# Designing a minibinder against a Vibrio CSD domain-containing protein

The target is a CSD domain-containing protein from Vibrio.

Target sequence: MAMSGRIVNWDEKHGCGLIRSDATKEQIFFHITDMDVEALPPYITERVAFELETDFSGCGLAQHITPII

Starting binder sequence: MSKVDELLEKIHKLYMENVELYQKVDSPEGEKIAKKLLKQLEQHAEKLDAIEEEVKDLPPKERKMVLFILNRVKNKNKEMGEILKRILEEMEKQ

Predicted structure:
Amino acid sequence: MAMSGRIVNWDEKHGCGLIRSDATKEQIFFHITDMDVEALPPYITERVAFELETDFSGCGLAQHITPII
Amino acid sequence: MSKVDELLEKIHKLYMENVELYQKVDSPEGEKIAKKLLKQLEQHAEKLDAIEEEVKDLPPKERKMVLFILNRVKNKNKEMGEILKRILEEMEKQ
């Protein structure tokens, strides 16, 4: 199910960051490989749609991240 | 800088070098750029394999984290290569 949020943290050196979910206010980890190459680079406050998945440790991971205009 | 930070930075820099070229393939110089990027992907695959060997020396928690990112980058690089080959193949037909 698609969710929405805003990028609140972006670590340019490591290519990762956090999206704050509009619905739950949770901060969800993302890596830039989950964004379309044409949408790079991400920026803080950028509004995005994404899918919530589980990472290697059972924590939330944002996937299929797309900008919302 | 920690070893984990160093490895993640290396992986990210290699990926972004590919991204930079990939974003220019849809241009008048696209054929030249696609051929250059295919060679770069091969060179980067060797560097990523070397990084993977260094990852084996990390404690289990850190190793899992770095491998997660490394494998995602490897998969995106493979996808880029397959797309570039198709692009070059289509250019040959014209």
């Amino acid at each position: 199910m698609a969710m929405s949020g805003r990028i609140v943290n972006w670590d340019e050196k490591h290519g990762c960051g956090l999206i704050r979910s509009d619905a739950t206010k949770e901060q969800i980890f993302f890596h830039i490989t989950d964004m379309d190459v044409e949408a790079l680079p991400p920026y803080i406050t950028e509004r995005v749609a994404f899918e919530l998945e589980t990472d290697f440790s059972g924590c939330g991971l944002a996937q299929h991240i797309t900008p919302i205009i | 800088m920690s070893k984990v930070d160093e490895l993640l930075e290396k992986i990210h820099k290699l990926y972004m070098e590919n991204v930079e070229l990939y974003q220019k393939v849809d241009s008048p110089e696209g054929e030249k750029i696609a051929k250059k990027l295919l060679k770069q992907l091969e060179q980067h695959a060797e560097k990523l394999d070397a990084i993977e060997e260094e990852v084996k020396d990390l404690p289990p928690k850190e190793r899992k984290m770095v491998l997660f990112i490394l494998n995602r980058v490897k998969n995106k690089n493979k996808e880029m290569g397959e797309i570039l080959k198709r692009i070059l193949e289509e250019m040959e037909k014209q």

All structures and binding changes here are computed predictions, not measurements.

## 1. M65N/F68V/R72L

With M65N/F68V/R72L in place, the binder is predicted to engage the target far worse than the starting design, which remains the current lead. In the binder's helix 3, Met65 and Phe68 rest against target Phe56, with Phe68 also reaching target Leu61. Binder Arg72 hydrogen-bonds to target Thr33 and forms a salt bridge with target Asp34. Losing both hydrophobic bulk and a positive charge plausibly hurts, but the candidate cannot be placed reliably, so its contacts are unknown.

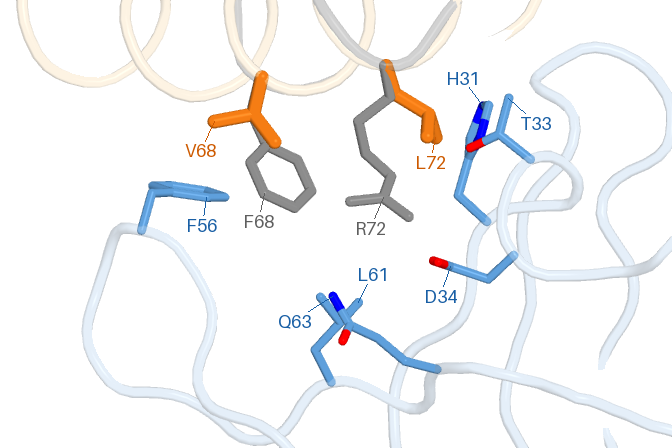
R72L and F68V are laid onto the earlier design's pose near target Thr33, Asp34, Phe56 and Leu61, with old side chains gray, new ones orange and target residues blue. In every panel, a dashed line is a polar contact in that particular model; the discussion ignores those that don't recur across predictions.

## 2. Y15F/V19I/I69N

Next comes Y15F/V19I/I69N, and predicted affinity falls sharply. In the lead, binder Tyr15 lies against target Ile32 and Thr33, Val19 against target Val37 and Leu40, and Ile69 against target His31. The swaps remove a hydroxyl, add a carbon and turn a hydrophobic side chain polar. With no dependable model of the complex, we cannot tell which matters.

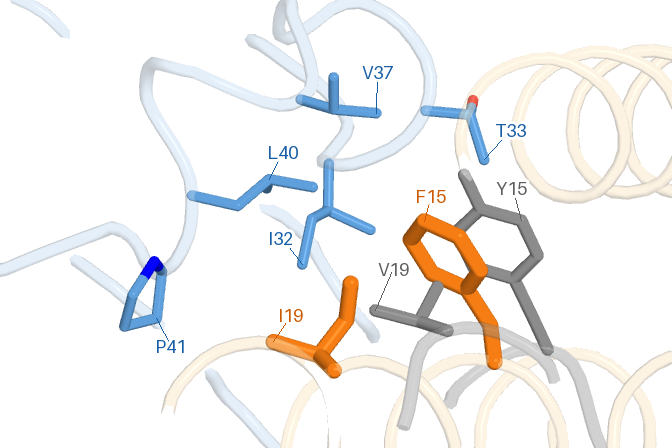
Y15F and V19I are shown with target Ile32, Thr33, Val37 and Leu40.

## 3. E9R/Q23R/V73H

Carrying E9R/Q23R/V73H, the modelled complex appears far less stable than the current lead's. Binder Glu9 originally touches target Lys13, Gln23 hydrogen-bonds to the backbone of target Val37, and Val73 only grazes target His31 and Thr33. Arginine could repel the target's lysine, or histidine could crowd its neighbours, but the new geometry is too uncertain to check either idea.

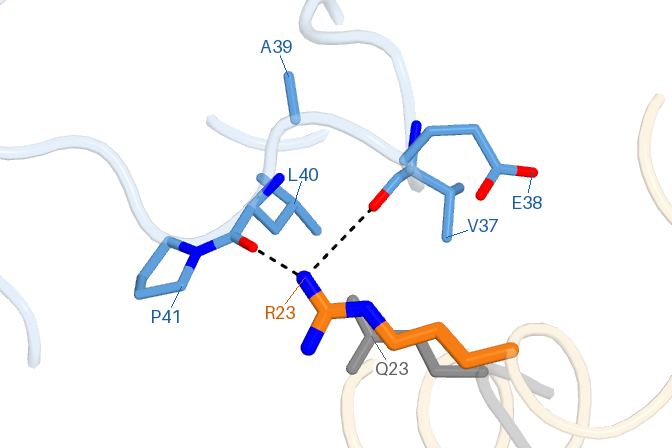
Q23R is shown with target Val37, Glu38 and Leu40.

## 4. E9D/H12Y/M65R

Computed against the current lead, E9D/H12Y/M65R is strongly negative for binding. Binder His12 hydrogen-bonds to the backbone of target Glu12 and nestles among target Lys13, His14, Gly15 and Ile32. A larger tyrosine may fit poorly there. However, the other swaps shorten the side chain beside target Lys13 and put a charge beside target Phe56, and no convincing arrangement emerges to separate these effects.

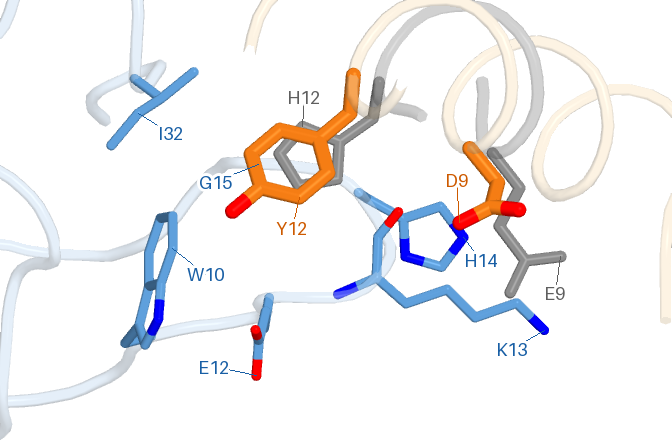
H12Y and E9D are shown with target Glu12, Lys13, His14 and Gly15.

## 5. F68R

With F68R, the binder is expected to engage the target about as well as the current lead, and the swap is not kept. Binder Arg68 still contacts target Leu61 but trades packing against target Phe56 for salt bridges to target Asp34 and Glu53. Elsewhere, binder Met16 gains contact with target Ile32, while target Thr33 loses its hydrogen bond from binder Arg72 and its packing with binder Lys76. The gains and losses seem to cancel.

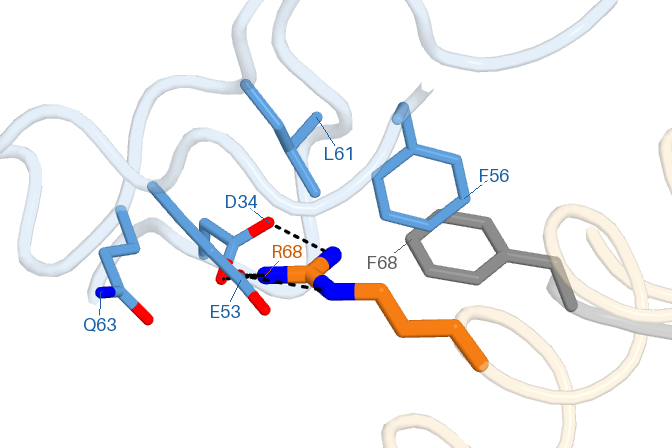
F68R is shown with target Asp34, Glu53, Phe56 and Leu61.

## 6. H12Y/M16I/V19L

For H12Y/M16I/V19L, predicted affinity is much worse. Along the binder's helix 1, His12 holds the loop around target Lys13, Met16 just brushes target Ile32, and Val19 meets target Val37 and Leu40. The candidate finds no reliable binding position. Tyrosine at position 12 has now accompanied two large losses, which makes it suspect, although neither isolates it.

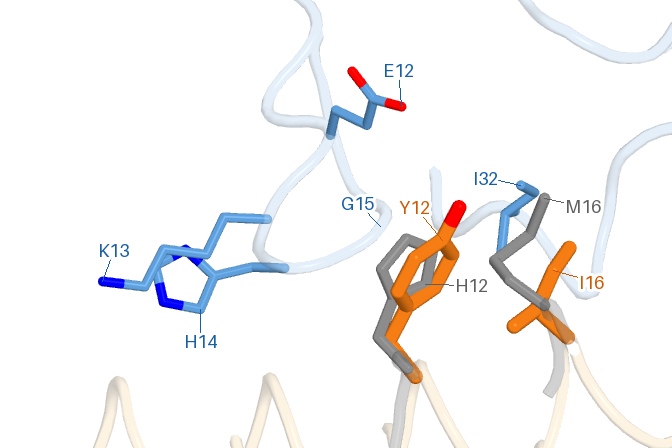
H12Y and M16I are shown with target Glu12, Lys13, His14 and Ile32.

## 7. Y15S/Q23V/K64I

The complex carrying Y15S/Q23V/K64I is predicted to be far less stable, and its geometry is unresolved. Serine lacks the ring that binder Tyr15 lays against target Ile32 and Thr33. Valine's side chain cannot replace the hydrogen bond from binder Gln23 to the backbone of target Val37. Either loss could matter, whereas binder Lys64 has only a glancing contact with target Phe56 to lose.

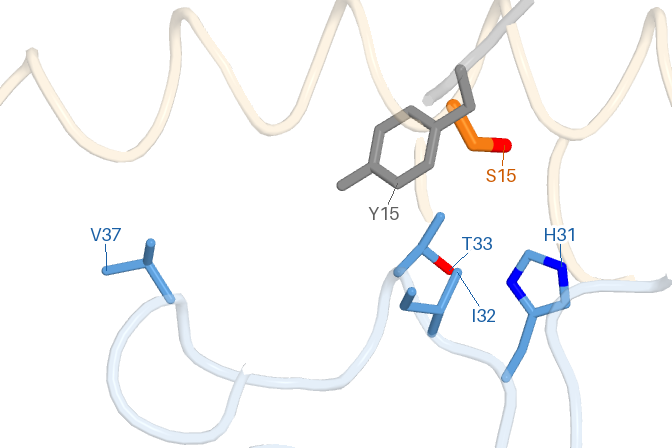
Y15S is shown with target His31, Ile32, Thr33 and Val37.

## 8. M80V

The computed effect of M80V on binding is flat, so the lead stands. Binder Met80, in helix 3, scarcely reaches target Val37, and valine makes no lasting contact. Binder Ile69 picks up target Phe29, while binder Val19 loses target Val37 and binder Arg72 loses its hydrogen bond to target Thr33. Position 80 seems peripheral.

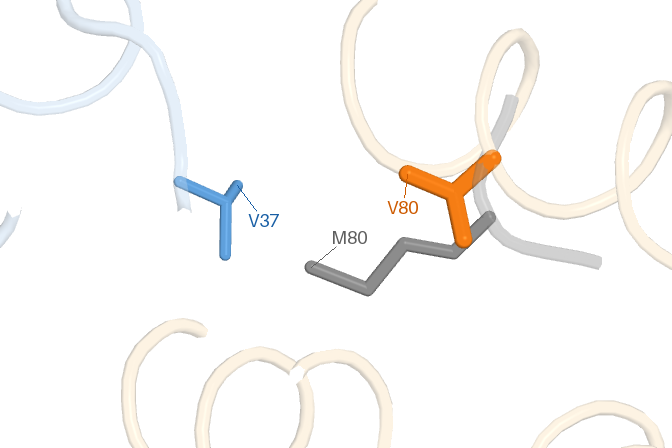
M80V is shown with target Val37.

## 9. Y15I

With Y15I alone, predicted engagement of the target is far worse than the current lead's, and the binder can no longer be positioned with confidence. Here the loss belongs to one swap. Isoleucine is hydrophobic, but it is shorter than tyrosine and branches near the backbone. We can infer that target Ile32 and Thr33 need more than a greasy partner, perhaps the reach and flat face of the tyrosine side chain.

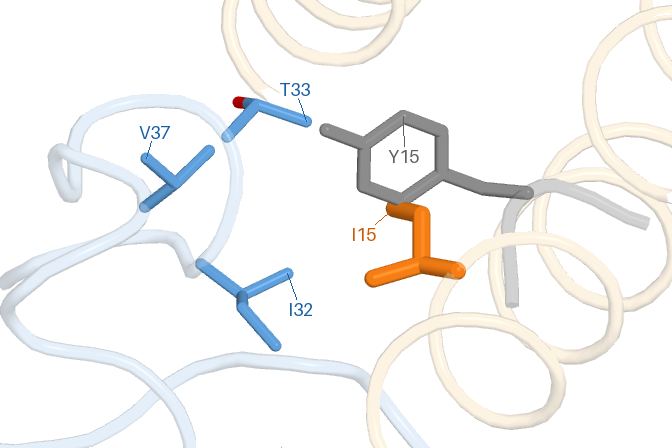
Y15I is shown with target Ile32, Thr33 and Val37.

## 10. L8K/R72E/V73S

This candidate carries L8K/R72E/V73S, and predicted affinity drops steeply. Binder Leu8, which leans on target His14, becomes charged, and binder Val73, at the edge of target His31 and Thr33, becomes polar. Binder Arg72 gives way to an acid that would be expected to repel target Asp34. Charge reversal is a reasonable explanation, though unproven with three swaps and no trustworthy structure.

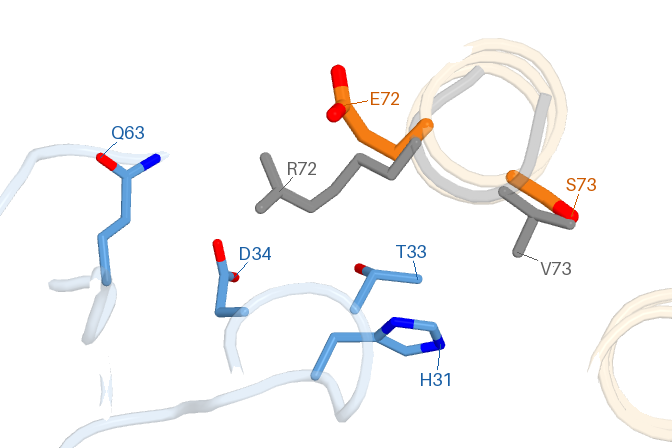
R72E and V73S are laid onto the earlier design's pose near target His31, Thr33 and Asp34.

## 11. H12N

Carrying H12N, the modelled complex appears more stable, and this candidate becomes the current lead. Binder Asn12 keeps the hydrogen bond to the backbone of target Glu12 and adds one to the backbone of target Lys13. It still sits against target Lys13 and His14 but gives up target Gly15 and Ile32, and binder Met16 now packs against that isoleucine.

Asparagine's compact amide can both donate and accept hydrogen bonds. It probably matches the exposed backbone of this loop better than a ring does, which would also fit the losses seen with tyrosine.

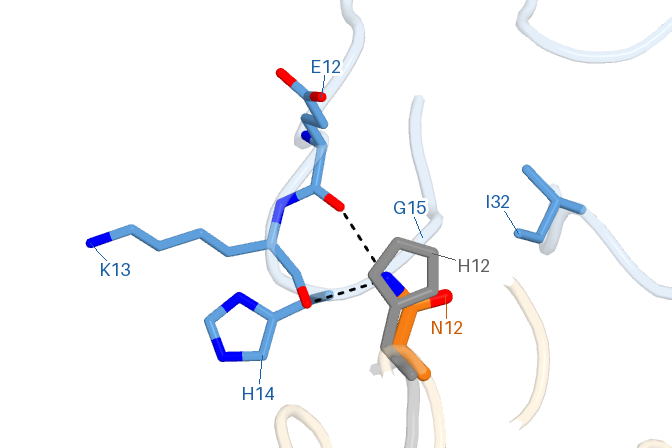
H12N is shown with target Glu12, Lys13, His14, Gly15 and Ile32.

## 12. E31I

Computed against the new lead, E31I is neutral for binding and is not retained. Binder position 31 lies in helix 2, where neither glutamate nor isoleucine holds a contact with the target. The added hydrophobic surface apparently has no target partner.

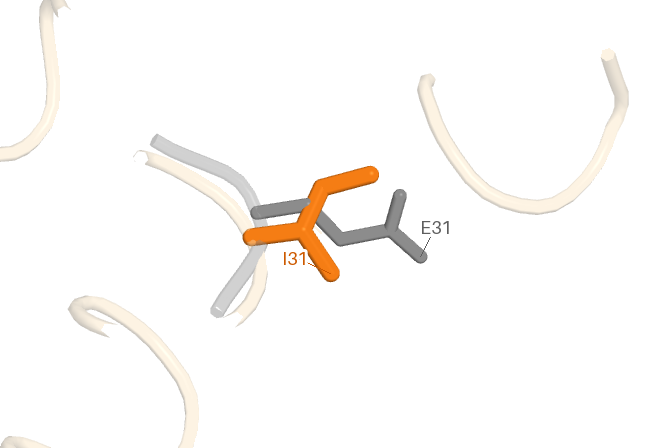
E31I is shown, with no target residue near enough to draw.

## 13. K61G

With K61G in place, the target is predicted to be engaged about as well as before, and the lead is unchanged. Binder position 61 belongs to helix 3, but neither residue makes a steady target contact. Glycine tends to weaken helices, yet no such cost shows in predicted binding here.

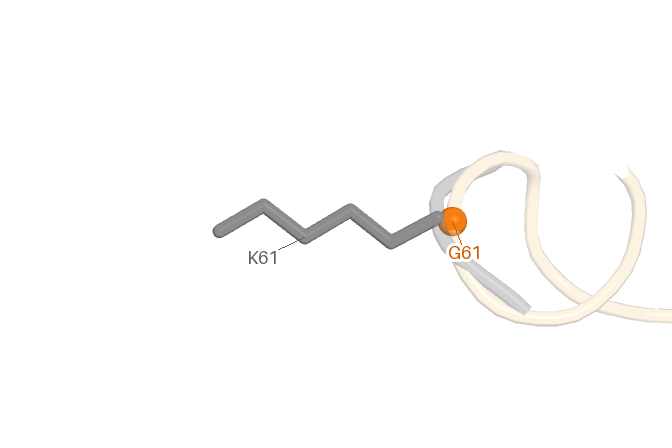
K61G is shown, with no target residue close enough to appear.

## 14. D57K/M65F/R72K

For D57K/M65F/R72K, predicted affinity improves, and all three swaps join H12N in the current lead. Binder Phe65 keeps methionine's contact with target Phe56 and adds target Phe29, which binder Ile69 now touches too. An aromatic ring plausibly suits this pair of phenylalanines.

Binder Lys72 preserves the salt bridge to target Asp34. It gives up arginine's hydrogen bond and packing with target Thr33 and lies against target His31 and Leu61 instead, as lysine's long hydrocarbon stem allows. Binder position 57, in helix 2, has no steady target contact before or after, and binder Glu9 loses a contact with target His14. The new packing points toward positions 65 and 72, but no swap can be credited individually.

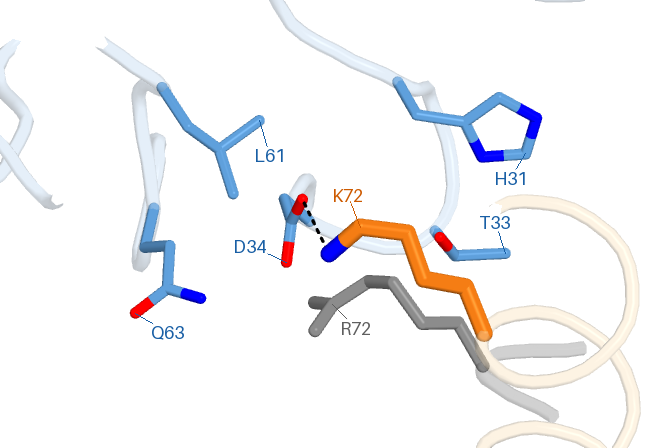
R72K is shown with target His31, Thr33, Asp34 and Leu61.

## 15. V25I/E31I/E82R

Carrying V25I/E31I/E82R, the modelled complex appears about as stable as the current lead's, so the swaps are left behind. They fall in binder helices 1, 2 and 3 respectively, and none of the old or new residues consistently meets the target. Binder Lys76 gains a hydrogen bond to the backbone of target Thr33, without evident benefit.

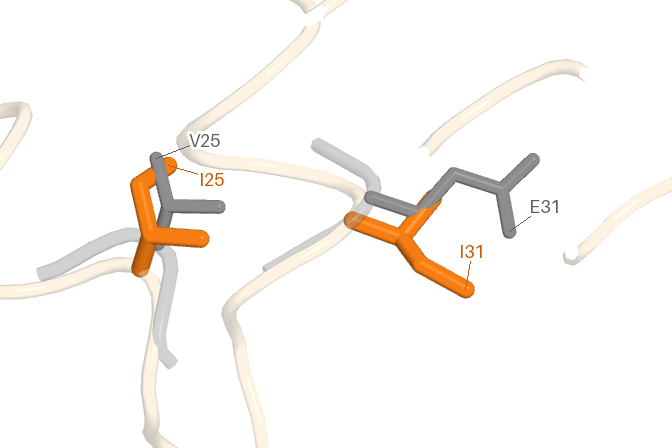
V25I and E31I are shown, with no target residue in drawing range.

## 16. E20K

The computed outcome of E20K is flat for binding, and the lead keeps its glutamate. Although binder position 20 follows the interface residue Val19, neither side chain engages the target. Successive helix residues point about 100 degrees apart, which may explain why a charge reversal is tolerated so close by.

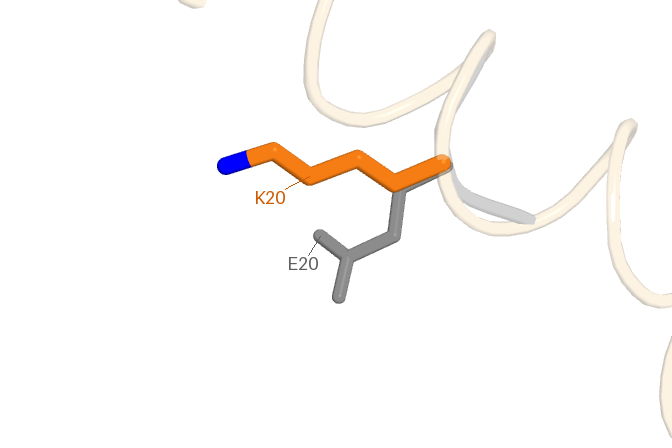
E20K is shown, with no target residue near enough to include.

## 17. Q23R/F68M/E89K

With Q23R/F68M/E89K, predicted engagement roughly matches the current lead, which stays. Like glutamine, binder Arg23 hydrogen-bonds to the backbone of target Val37 and Leu40, and it also packs against that leucine. Binder Met68 retains target Leu61, but both it and binder Lys64 lose target Phe56. Binder position 89 remains outside the interface.

Q23R also appears in candidate 3. Its tolerance here suggests that the earlier loss involves the accompanying swaps or the different parent sequence.

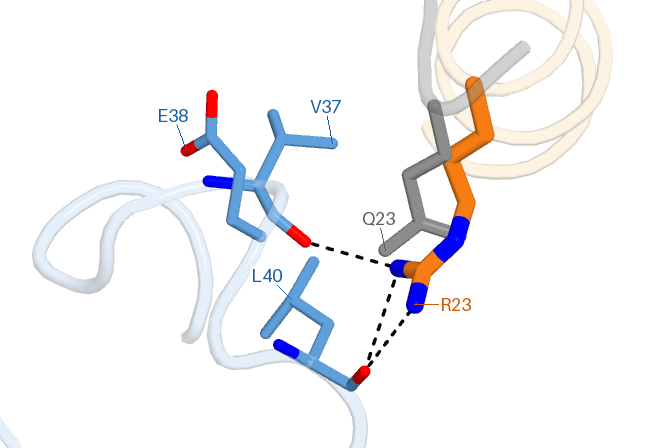
Q23R is shown with target Val37, Glu38 and Leu40.

## 18. D26P

After D26P, predicted affinity is maintained, and the swap is not adopted. Binder position 26 sits in a loop and has no persistent target contact with either residue. Proline restricts the backbone, which a loop can often accommodate more easily than the middle of a helix.

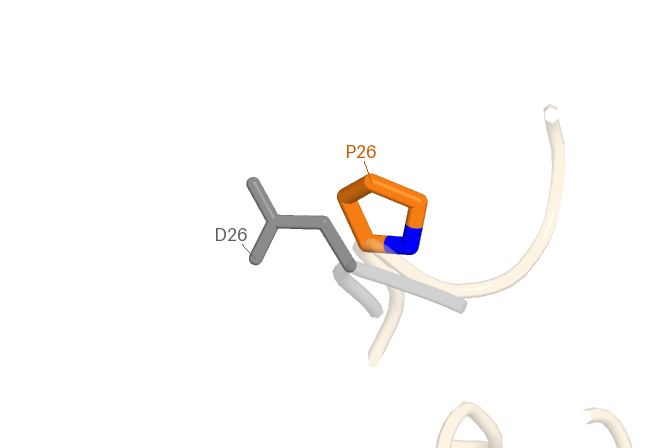
D26P is shown, with no target residue close enough to draw.

## 19. E6Q

The complex carrying E6Q is predicted to be about as stable as the current lead's, and the lead again stands. The swap removes a charge from binder helix 1 while preserving side-chain size. Neither residue makes a steady target contact, consistent with the lack of effect.

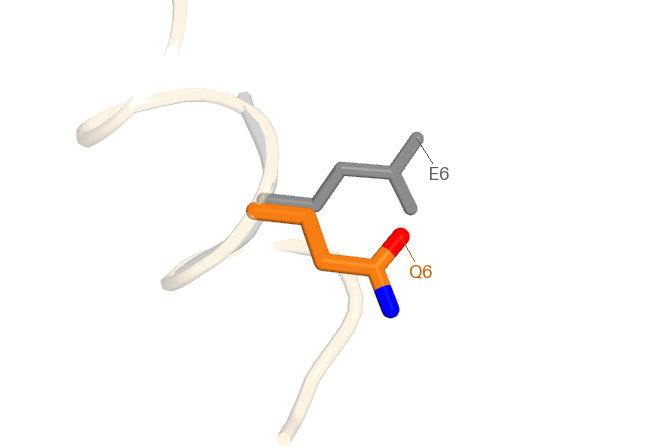
E6Q is shown, with no target residue near enough to appear.

## What the predictions favor

The best design is candidate 14, which carries H12N/D57K/M65F/R72K relative to the start. It is predicted to bind far better than the starting design, and its interface is modelled with confidence.

Final binder sequence: MSKVDELLEKINKLYMENVELYQKVDSPEGEKIAKKLLKQLEQHAEKLDAIEEEVKKLPPKERKFVLFILNKVKNKNKEMGEILKRILEEMEKQ

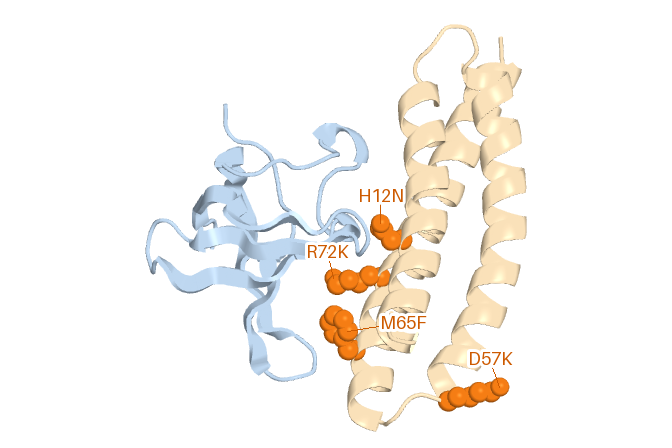
The whole final complex is shown with the target pale blue, the binder pale orange and the side chains that differ from the start as orange spheres.

The predictions favor a binder that meets this target through helices 1 and 3. On helix 1, position 12 does best with a small amide that hydrogen-bonds to the backbone of target Glu12 and Lys13, while binder Asp5, Leu8 and Glu9 contact the same loop. Position 15 favors tyrosine against target Ile32 and Thr33, with binder Met16 alongside. Binder Val19 and Tyr22 cover target Val37, and position 23 appears to suit a long hydrogen-bond donor, glutamine or arginine, that reaches the backbone of target Val37 and Leu40.

On helix 3, the favored combination is an aromatic ring at 65, against target Phe29 and Phe56, and a positive side chain at 72, paired with target Asp34. Binder Ile69 adds hydrophobic packing against target Phe29 and His31. Position 68 is more permissive, since phenylalanine, methionine and arginine all reach target Leu61 without a clear change in predicted binding.

The clearest thing to avoid is isoleucine in place of binder Tyr15. On weaker evidence from combined swaps, the predictions also discourage serine at 15, tyrosine at 12, polar or charged residues at 65, asparagine at 69, and loss of the positive charge at 72. Swaps confined to positions away from the target bring no predicted gain. The favored binder offers hydrogen bonds to the target's exposed backbone, rings to its hydrophobic patches and a positive charge to its Asp34.